Engineer: The target is an archaeal cupin domain-containing protein, with this sequence: MITRAVDTKTVKVTNKITRRMVVCGQKCQIIEFVLEKGAVIPAHRHPHEQIGYVQKGKLKMLIDGQISILTQGDGYWIEPNVEHEVEVLEDSIAIDVFSPPREDFKT

The starting design is an antibody Fv: VH: EVKLEESGGGLVQAGGSMKLSCVASGFKFKYWAINWVRQSPEKGLEWVAEIAAKSEDSATHYAESVKGRFSISRDDSRSTVYLQMNNLRAEDTGIYYCTRQRDWPNPAMAYWGQGTSVTVSS VL: DIVLTQSPASLAVSPGQRATISCRPSESLLEDGRNNLNWFQQKPGQPPKLLIYAGSRLQSGVPARFTGSGSGTDFSLNIHPMEEDDIAMYFCQQDNQYPYTFGGGTKLEIK

Here is the predicted structure of the unmutated complex.
């Protein structure tokens, strides 16, 4: 099944963060996050495994106590229930894959 | 463990002032919005005010019933939110709770303090 | 302001039976596919405890006998099977827009 970008919905998460569910399968889900400079995704955890990469911009990521600065093309792996936090250093786009799909992101 | 502890309540005369504190621990306080919610037998649960995280420019919002009389502020270095209450009325009597949302990005108020009691005598 | 009308104000249910509490917002709480309606339980001397968020999502640590349903302007909290531990006040609350508002509450008792 093909999902066309024009048929997807952008959802405002905060004033500085939007998300778009690109596609959702039975075991995997792709989410696009558009992140304005200065946004913060505060420390949190979830049972869903998360893999992603920075399509554009610059992010400061804290994953399980370790800080990394990521730019275009850099990837990250967040194991289930690992605490993570993101500070947006430049206007960014991140592509994240969740397994299993996050029910709260299906719309 | 996320913890919130309110203090500063007590008895106050109508027209008086009182300042409540909410001390937080167990999370990076500066990245989280904090709300005040009050409760009385007559009016039930009422949202009072919110102060957003520093990353959201610490924006404030107030219930209409307290606008102009109450002021919410935060001191991120002390992990503390304050509620300055001026020109108090009998209807401000109640238990005041501070709250934080559940895990990002959901705004639902999952974490509550034990509350502090405010009594406004006429 | 969005008014949340809860019914009934008081409800008595036998153990093992179903309790149903209604919440009717004055405006739709459905925004961007999400229902911005939460349910809280409150026992005497305690702060409110979150049970259900986003209309139907079960909060961590809450027993599965609690279910939230509905959409838009018509929501329900179901408790089945009813247990003695569920004796409490129940409130719906919206976080769709400022000012956030609560329903008037429903007292749930054992019949």
């Amino acid at each position: 099944m093909i999902t066309r970008a024009v048929d997807t919905k952008t959802v405002k998460v905060t004033n500085k963060i939007t998300r778009r569910m690109v596609v959702c399968g039975q075991k995997c889900q792709i989410i696009e996050f558009v992140l304005e400079k200065g946004a913060v995704i505060p420390a949190h955890r979830h049972p869903h495994e998360q893999i992603g990469y920075v399509q554009k911009g610059k992010l400061k990521m804290l994953i399980d106590g370790q800080i990394s600065i990521l730019t275009q093309g850099d990837g990250y792996w967040i194991e289930p229930n690992v605490e993570h936090e993101v500070e947006v250093l430049e206007d960014s786009i991140a592509i994240d894959v969740f397994s299993p799909p996050r029910e709260d992101f299906k719309t | 463990e996320v913890k919130l502890e309110e203090s500063g309540g007590g008895l106050v005369q109508a027209g008086g002032s009182m300042k409540l504190s909410c001390v937080a621990s167990g999370f990076k306080f500066k990245y989280w919005a904090i709300n005040w919610v009050r409760q009385s037998p007559e009016k039930g649960l009422e949202w009072v005010a919110e102060i957003a995280a520093k990353s959201e420019d610490s924006a404030t919002h107030y219930a209409e019933s307290v606008k102009g009389r109450f002021s919410i502020s935060r001191d991120d270095s002390r992990s503390t939110v304050y509620l300055q209450m001026n020109n108090l009325r009998a209807e401000d009597t109640g238990i005041y709770y501070c709250t934080r949302q559940r895990d990002w990005p959901n705004p639902a108020m999952a974490y509550w303090g034990q509350g502090t009691s405010v009594t406004v005598s006429s | 302001d969005i008014v949340l009308t809860q019914s009934p104000a008081s409800l008595a249910v036998s153990p093992g039976q179903r309790a149903t509490i209604s919440c009717r917002p004055s405006e739709s709480l459905l925004e961007d596919g999400r229902n911005n309606l939460n349910w809280f339980q409150q026992k005497p001397g305690q702060p409110p405890k979150l049970l259900i968020y986003a209309g139907s999502r079960l909060q961590s640590g809450v027993p599965a006998r609690f279910t939230g349903s509905g959409s838009g302007t018509d929501f329900s909290l179901n408790i089945h099977p009813m247990e003695e531990d569920d004796i409490a006040m129940y409130f719906c609350q919206q976080d769709n827009q400022y000012p956030y508002t609560f329903g008037g509450g429903t007292k749930l008792e054992i019949k």

How does it sit?

Analyst: Every structure and binding effect here is inferred by computation, not observed. H: and L: mark the antibody's heavy and light chains, target residues have no prefix, and numbering is sequential along each chain.

H:W104 in CDR-H3 lies against V13, I17, I41, P42 and H44. In CDR-H1, H:K28 forms a salt bridge with E85, H:Y31 covers V40, P42 and E85, and H:W32 meets P42. H:S55 in CDR-H2 sits by K16 and V40, while L:D32 in CDR-L1 reaches K9 and V11.

Engineer: The first round is H:S55L. The serine rests on V40 and makes a backbone hydrogen bond to K16. What does leucine do?

Analyst: The predicted effect is strongly negative, and the antibody can no longer be placed reliably. A backbone bond doesn't require serine, so I suspect the larger side chain crowds the strand around V40.

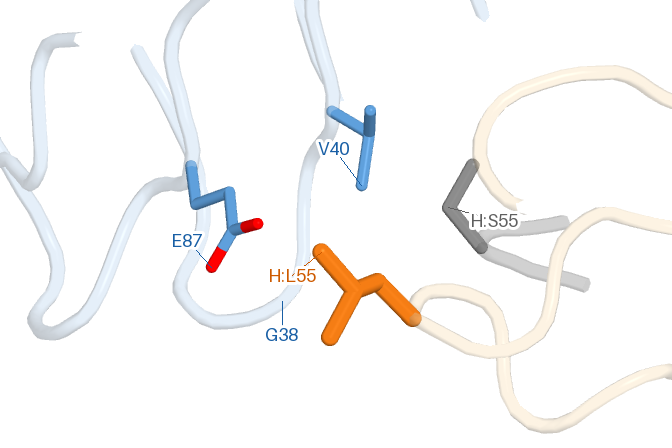
H:S55L beside G38, V40 and E87, with the old side chain in gray, the new one in orange and target residues in blue. In every panel, a dashed line is a polar contact in that particular model; only those that persist from model to model count as bonds in the text.

Engineer: What about L:D32G, replacing the aspartate that touches V11 and pairs with K9?

Analyst: The predicted effect is neutral, so the parent sequence, our best so far, stays. Glycine loses those contacts but makes a backbone hydrogen bond to T107. Either that compensates or the salt bridge contributes little.

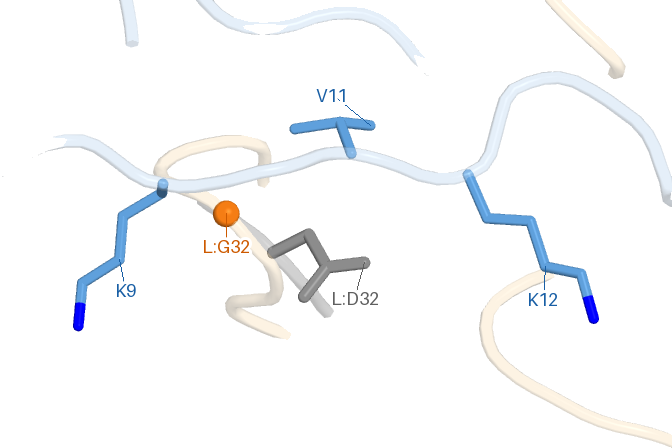
L:D32G with K9, V11 and K12.

Engineer: H:Y31N changes the tyrosine lying across V40, P42 and E85. How does it fare?

Analyst: It has a positive predicted effect and joins the parent sequence. Asparagine keeps V40 and P42 and lets go of E85. The ring seems unnecessary, though the contacts don't show why losing it helps.

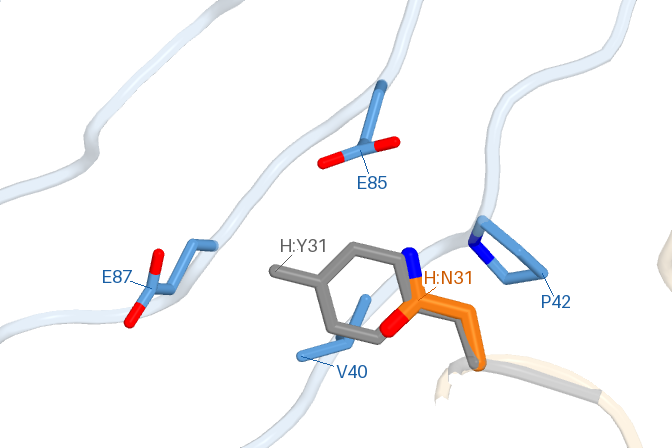
H:Y31N with V40, P42, E85 and E87.

Engineer: Next is H:P105D in CDR-H3, where the proline leans on the target's F105.

Analyst: The predicted effect is positive, and this mutation is carried forward too. The aspartate sits near the like-charged D104, which would normally cost something. Elsewhere, H:D103 eases off H44, and L:R34 is no longer close to the like-charged R19. Relief of that repulsion or a freer loop might contribute, but neither clearly explains the gain.

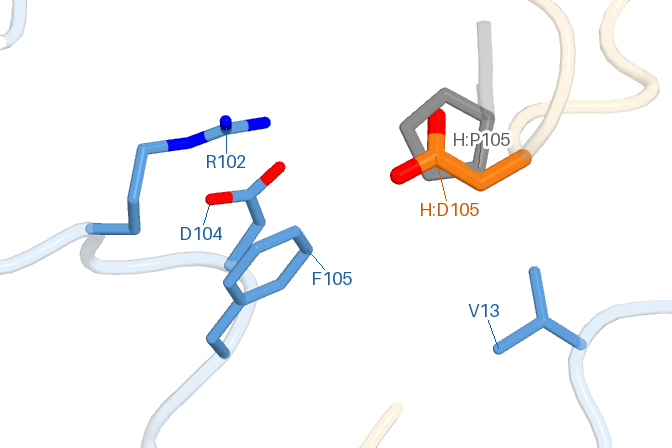
H:P105D with V13, R102, D104 and F105.

Engineer: And H:S55I? The serine now touches A39 as well as V40, and still bonds to K16.

Analyst: Here the predicted effect is heavily negative, with no dependable binding arrangement. Isoleucine and leucine branch differently yet fare alike, suggesting little room for a bulky hydrophobic group.

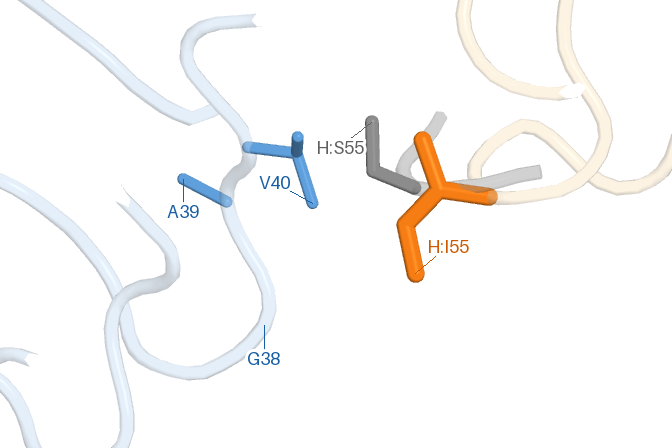
H:S55I with G38, A39 and V40.

Engineer: This round combines H:D105W, L:G33L and L:R57Q. H:D105 is near D104, L:G33 grazes T107, and L:R57 in CDR-L2 brushes E103 and D104.

Analyst: Together they have a large negative predicted effect. Yet tryptophan contacts H44, R102 and F105 and hydrogen-bonds to D104, while leucine settles against T107. Glutamine only skims E103. Added bulk or the loss of a positive charge near acidic residues could be responsible, but I can't separate them. More contact evidently needn't mean a better design.

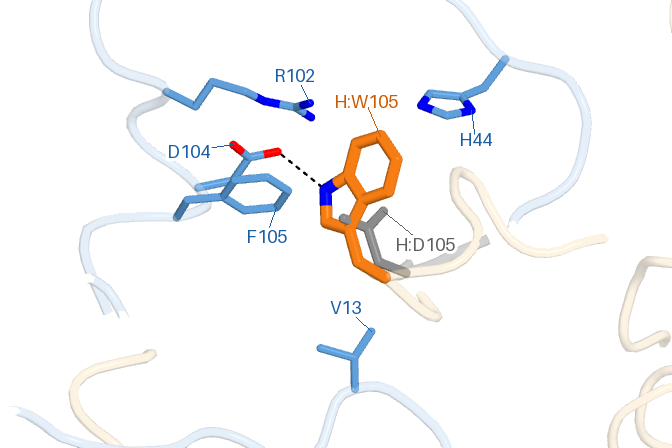
H:D105W with V13, H44, R102, D104 and F105.

Engineer: How about H:N31R, H:D103S and L:R57K? H:N31 rests on P42, H:D103 just reaches H44, and L:R57 is at the edge of E103 and D104.

Analyst: The predicted effect is sharply negative, and the complex is too uncertain to read contacts from. Arginine may be too long beside P42, or H:D103 may help shape CDR-H3, but no single mutation can be blamed.

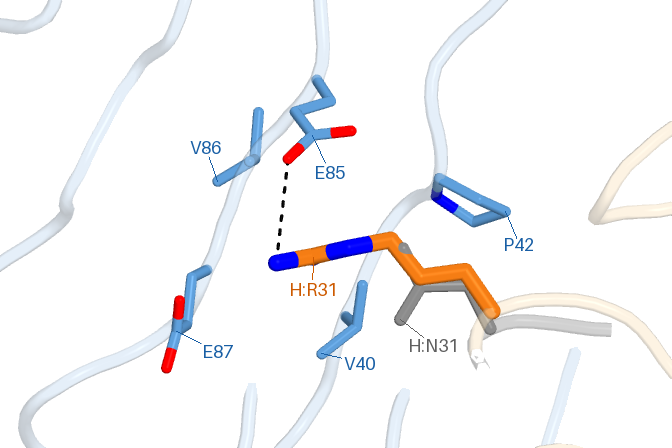
H:N31R with V40, P42, E85, V86 and E87.

Engineer: Then L:G33I alone, at the glycine that lightly touches T107?

Analyst: That gives a negative predicted effect, although isoleucine makes fuller contact with T107. A rigid, branched hydrophobic residue may suit neither this loop nor the target's polar tail.

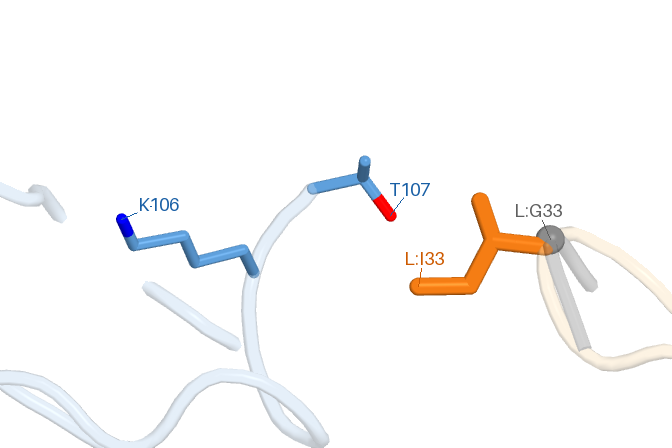
L:G33I with K106 and T107.

Engineer: Now H:K28D, H:N31S and L:D32S together. H:K28 pairs with E85, H:N31 touches P42, and L:D32 touches V11.

Analyst: The predicted effect is negative by a wide margin. H:D28 puts a like charge beside E85, H:S31 keeps P42, and L:S32 only brushes K9, T10, V11 and T107. Turning attraction into repulsion is the likeliest cause, though it isn't isolated.

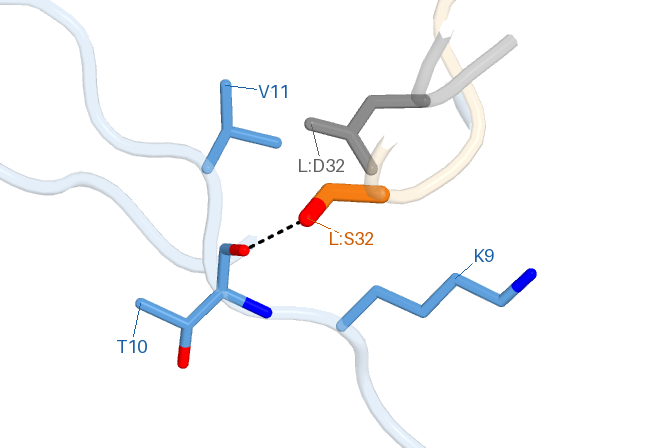
L:D32S with K9, T10 and V11.

Engineer: What of H:D57E, H:M109L and L:E31K? H:D57 in CDR-H2 only just reaches K16. Neither H:M109 in CDR-H3 nor L:E31 in CDR-L1 has a lasting target contact.

Analyst: With a positive predicted effect, all three enter the parent sequence. H:E57 forms a salt bridge with K16, plausibly because glutamate reaches one carbon farther. The other two still make no stable contact, but they could act indirectly, so the credit belongs to the set.

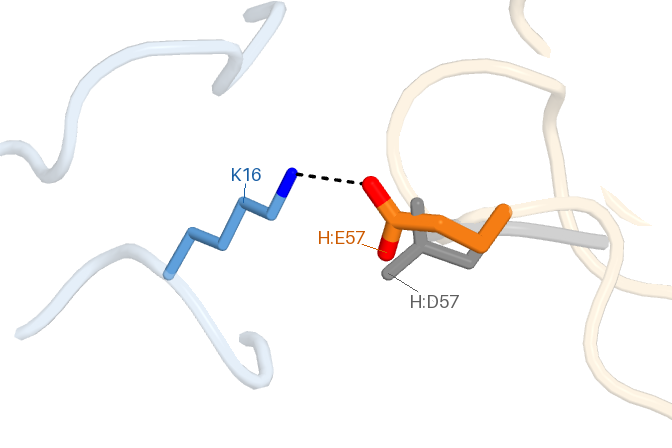
H:D57E with K16.

Engineer: H:W104R replaces the tryptophan that now spans V13, T14, I17, I41, P42 and H44. What follows?

Analyst: A strongly negative predicted effect, with no trustworthy placement on the target. Arginine is large, but it probably brings a charge into a mostly nonpolar patch that suits a broad ring.

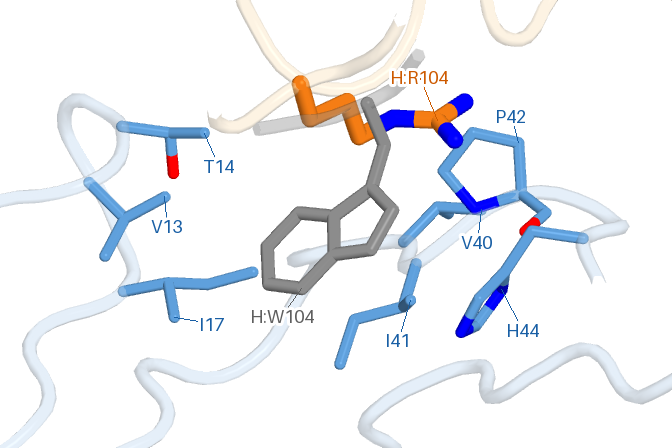
H:W104R laid onto the earlier design's pose, with V13, T14, I17, V40, I41, P42 and H44.

Engineer: And H:W104G, at the same tryptophan on the same patch?

Analyst: Again the predicted effect is large and negative, and the docking is unresolved. Glycine adds no charge, so losing the ring's packing, perhaps along with some loop rigidity, appears sufficient.

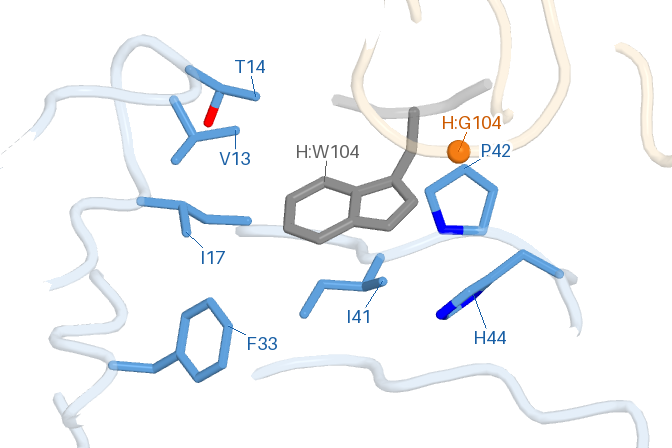
H:W104G laid onto the earlier design's pose, with V13, T14, I17, F33, I41, P42 and H44.

Engineer: What does L:G33N do, at the glycine skimming T107?

Analyst: The predicted effect is negligible, and the parent sequence keeps glycine. Asparagine lies against T107, as isoleucine does, but without the penalty. It may be tolerated because it is polar and readily adopts glycine-like backbone shapes.

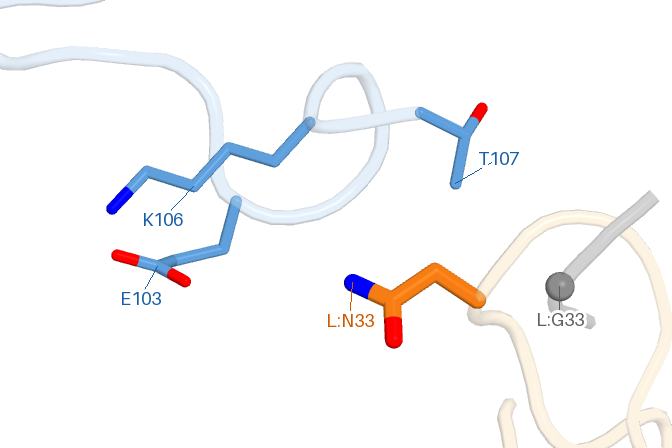
L:G33N with E103, K106 and T107.

Engineer: Next, H:W104Y puts tyrosine in place of the tryptophan on V13, T14, I17, I41, P42 and H44.

Analyst: Its predicted effect is negative, though milder than with arginine or glycine. Tyrosine retains the contacts except T14. An aromatic ring seems to preserve the binding arrangement, while tryptophan's larger one fills the site better.

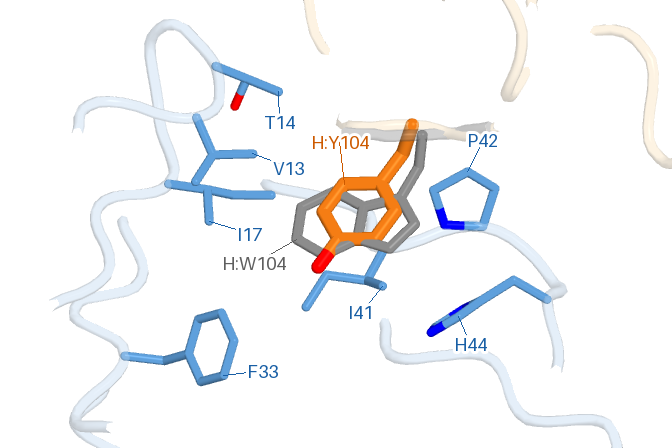
H:W104Y with V13, T14, I17, F33, I41, P42 and H44.

Engineer: And H:E56Q, H:W104L and L:G33N together? H:E56 in CDR-H2 hydrogen-bonds to N15, H:W104 covers its patch, and L:G33 grazes T107.

Analyst: The combination's predicted effect is severely negative, leaving no credible bound position. L:G33N is neutral alone, so suspicion falls on the others. Leucine's lack of a ring fits the earlier H:W104 results, but H:E56Q could also contribute.

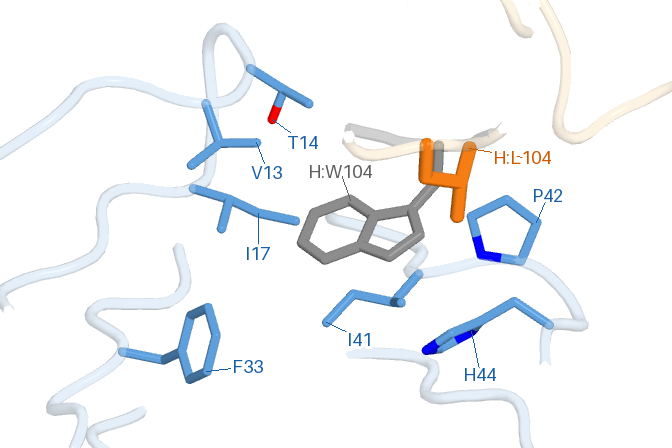
H:W104L laid onto the earlier design's pose, with V13, T14, I17, F33, I41, P42 and H44.

Engineer: Which design comes out best overall?

Analyst: The one carrying H:Y31N, H:P105D, H:D57E, H:M109L and L:E31K. It is predicted to be far better than the start, with moderate confidence in its interface. Its sequence is: VH: EVKLEESGGGLVQAGGSMKLSCVASGFKFKNWAINWVRQSPEKGLEWVAEIAAKSEESATHYAESVKGRFSISRDDSRSTVYLQMNNLRAEDTGIYYCTRQRDWDNPALAYWGQGTSVTVSS VL: DIVLTQSPASLAVSPGQRATISCRPSESLLKDGRNNLNWFQQKPGQPPKLLIYAGSRLQSGVPARFTGSGSGTDFSLNIHPMEEDDIAMYFCQQDNQYPYTFGGGTKLEIK

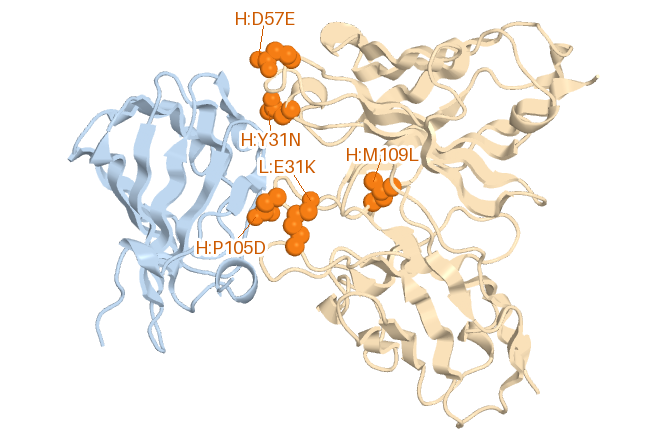
The final complex, with the target in pale blue, the binder in pale orange and side chains that differ from the start as orange spheres.

Engineer: So what does this target want from a binder?

Analyst: The predictions favor a large aromatic anchor, tryptophan at H:104, on the patch around V13, I17, I41 and P42. Beside it, they favor a small serine at H:55 against V40, and asparagine over tyrosine at H:31, with H:W32 also on P42. Aspartate does better than proline at H:105, for unclear reasons.

Around that core, the best design pairs H:K28 with E85 and H:E57 with K16, bonds H:E56 to N15, and rests L:R57 on E103, though none is tested alone. CDR-L1 is more forgiving, accepting glycine at L:32 or asparagine at L:33.

The predictions argue against shrinking or charging the anchor, putting bulky hydrophobic residues at H:55 or L:33 and, more tentatively, placing an acid opposite E85.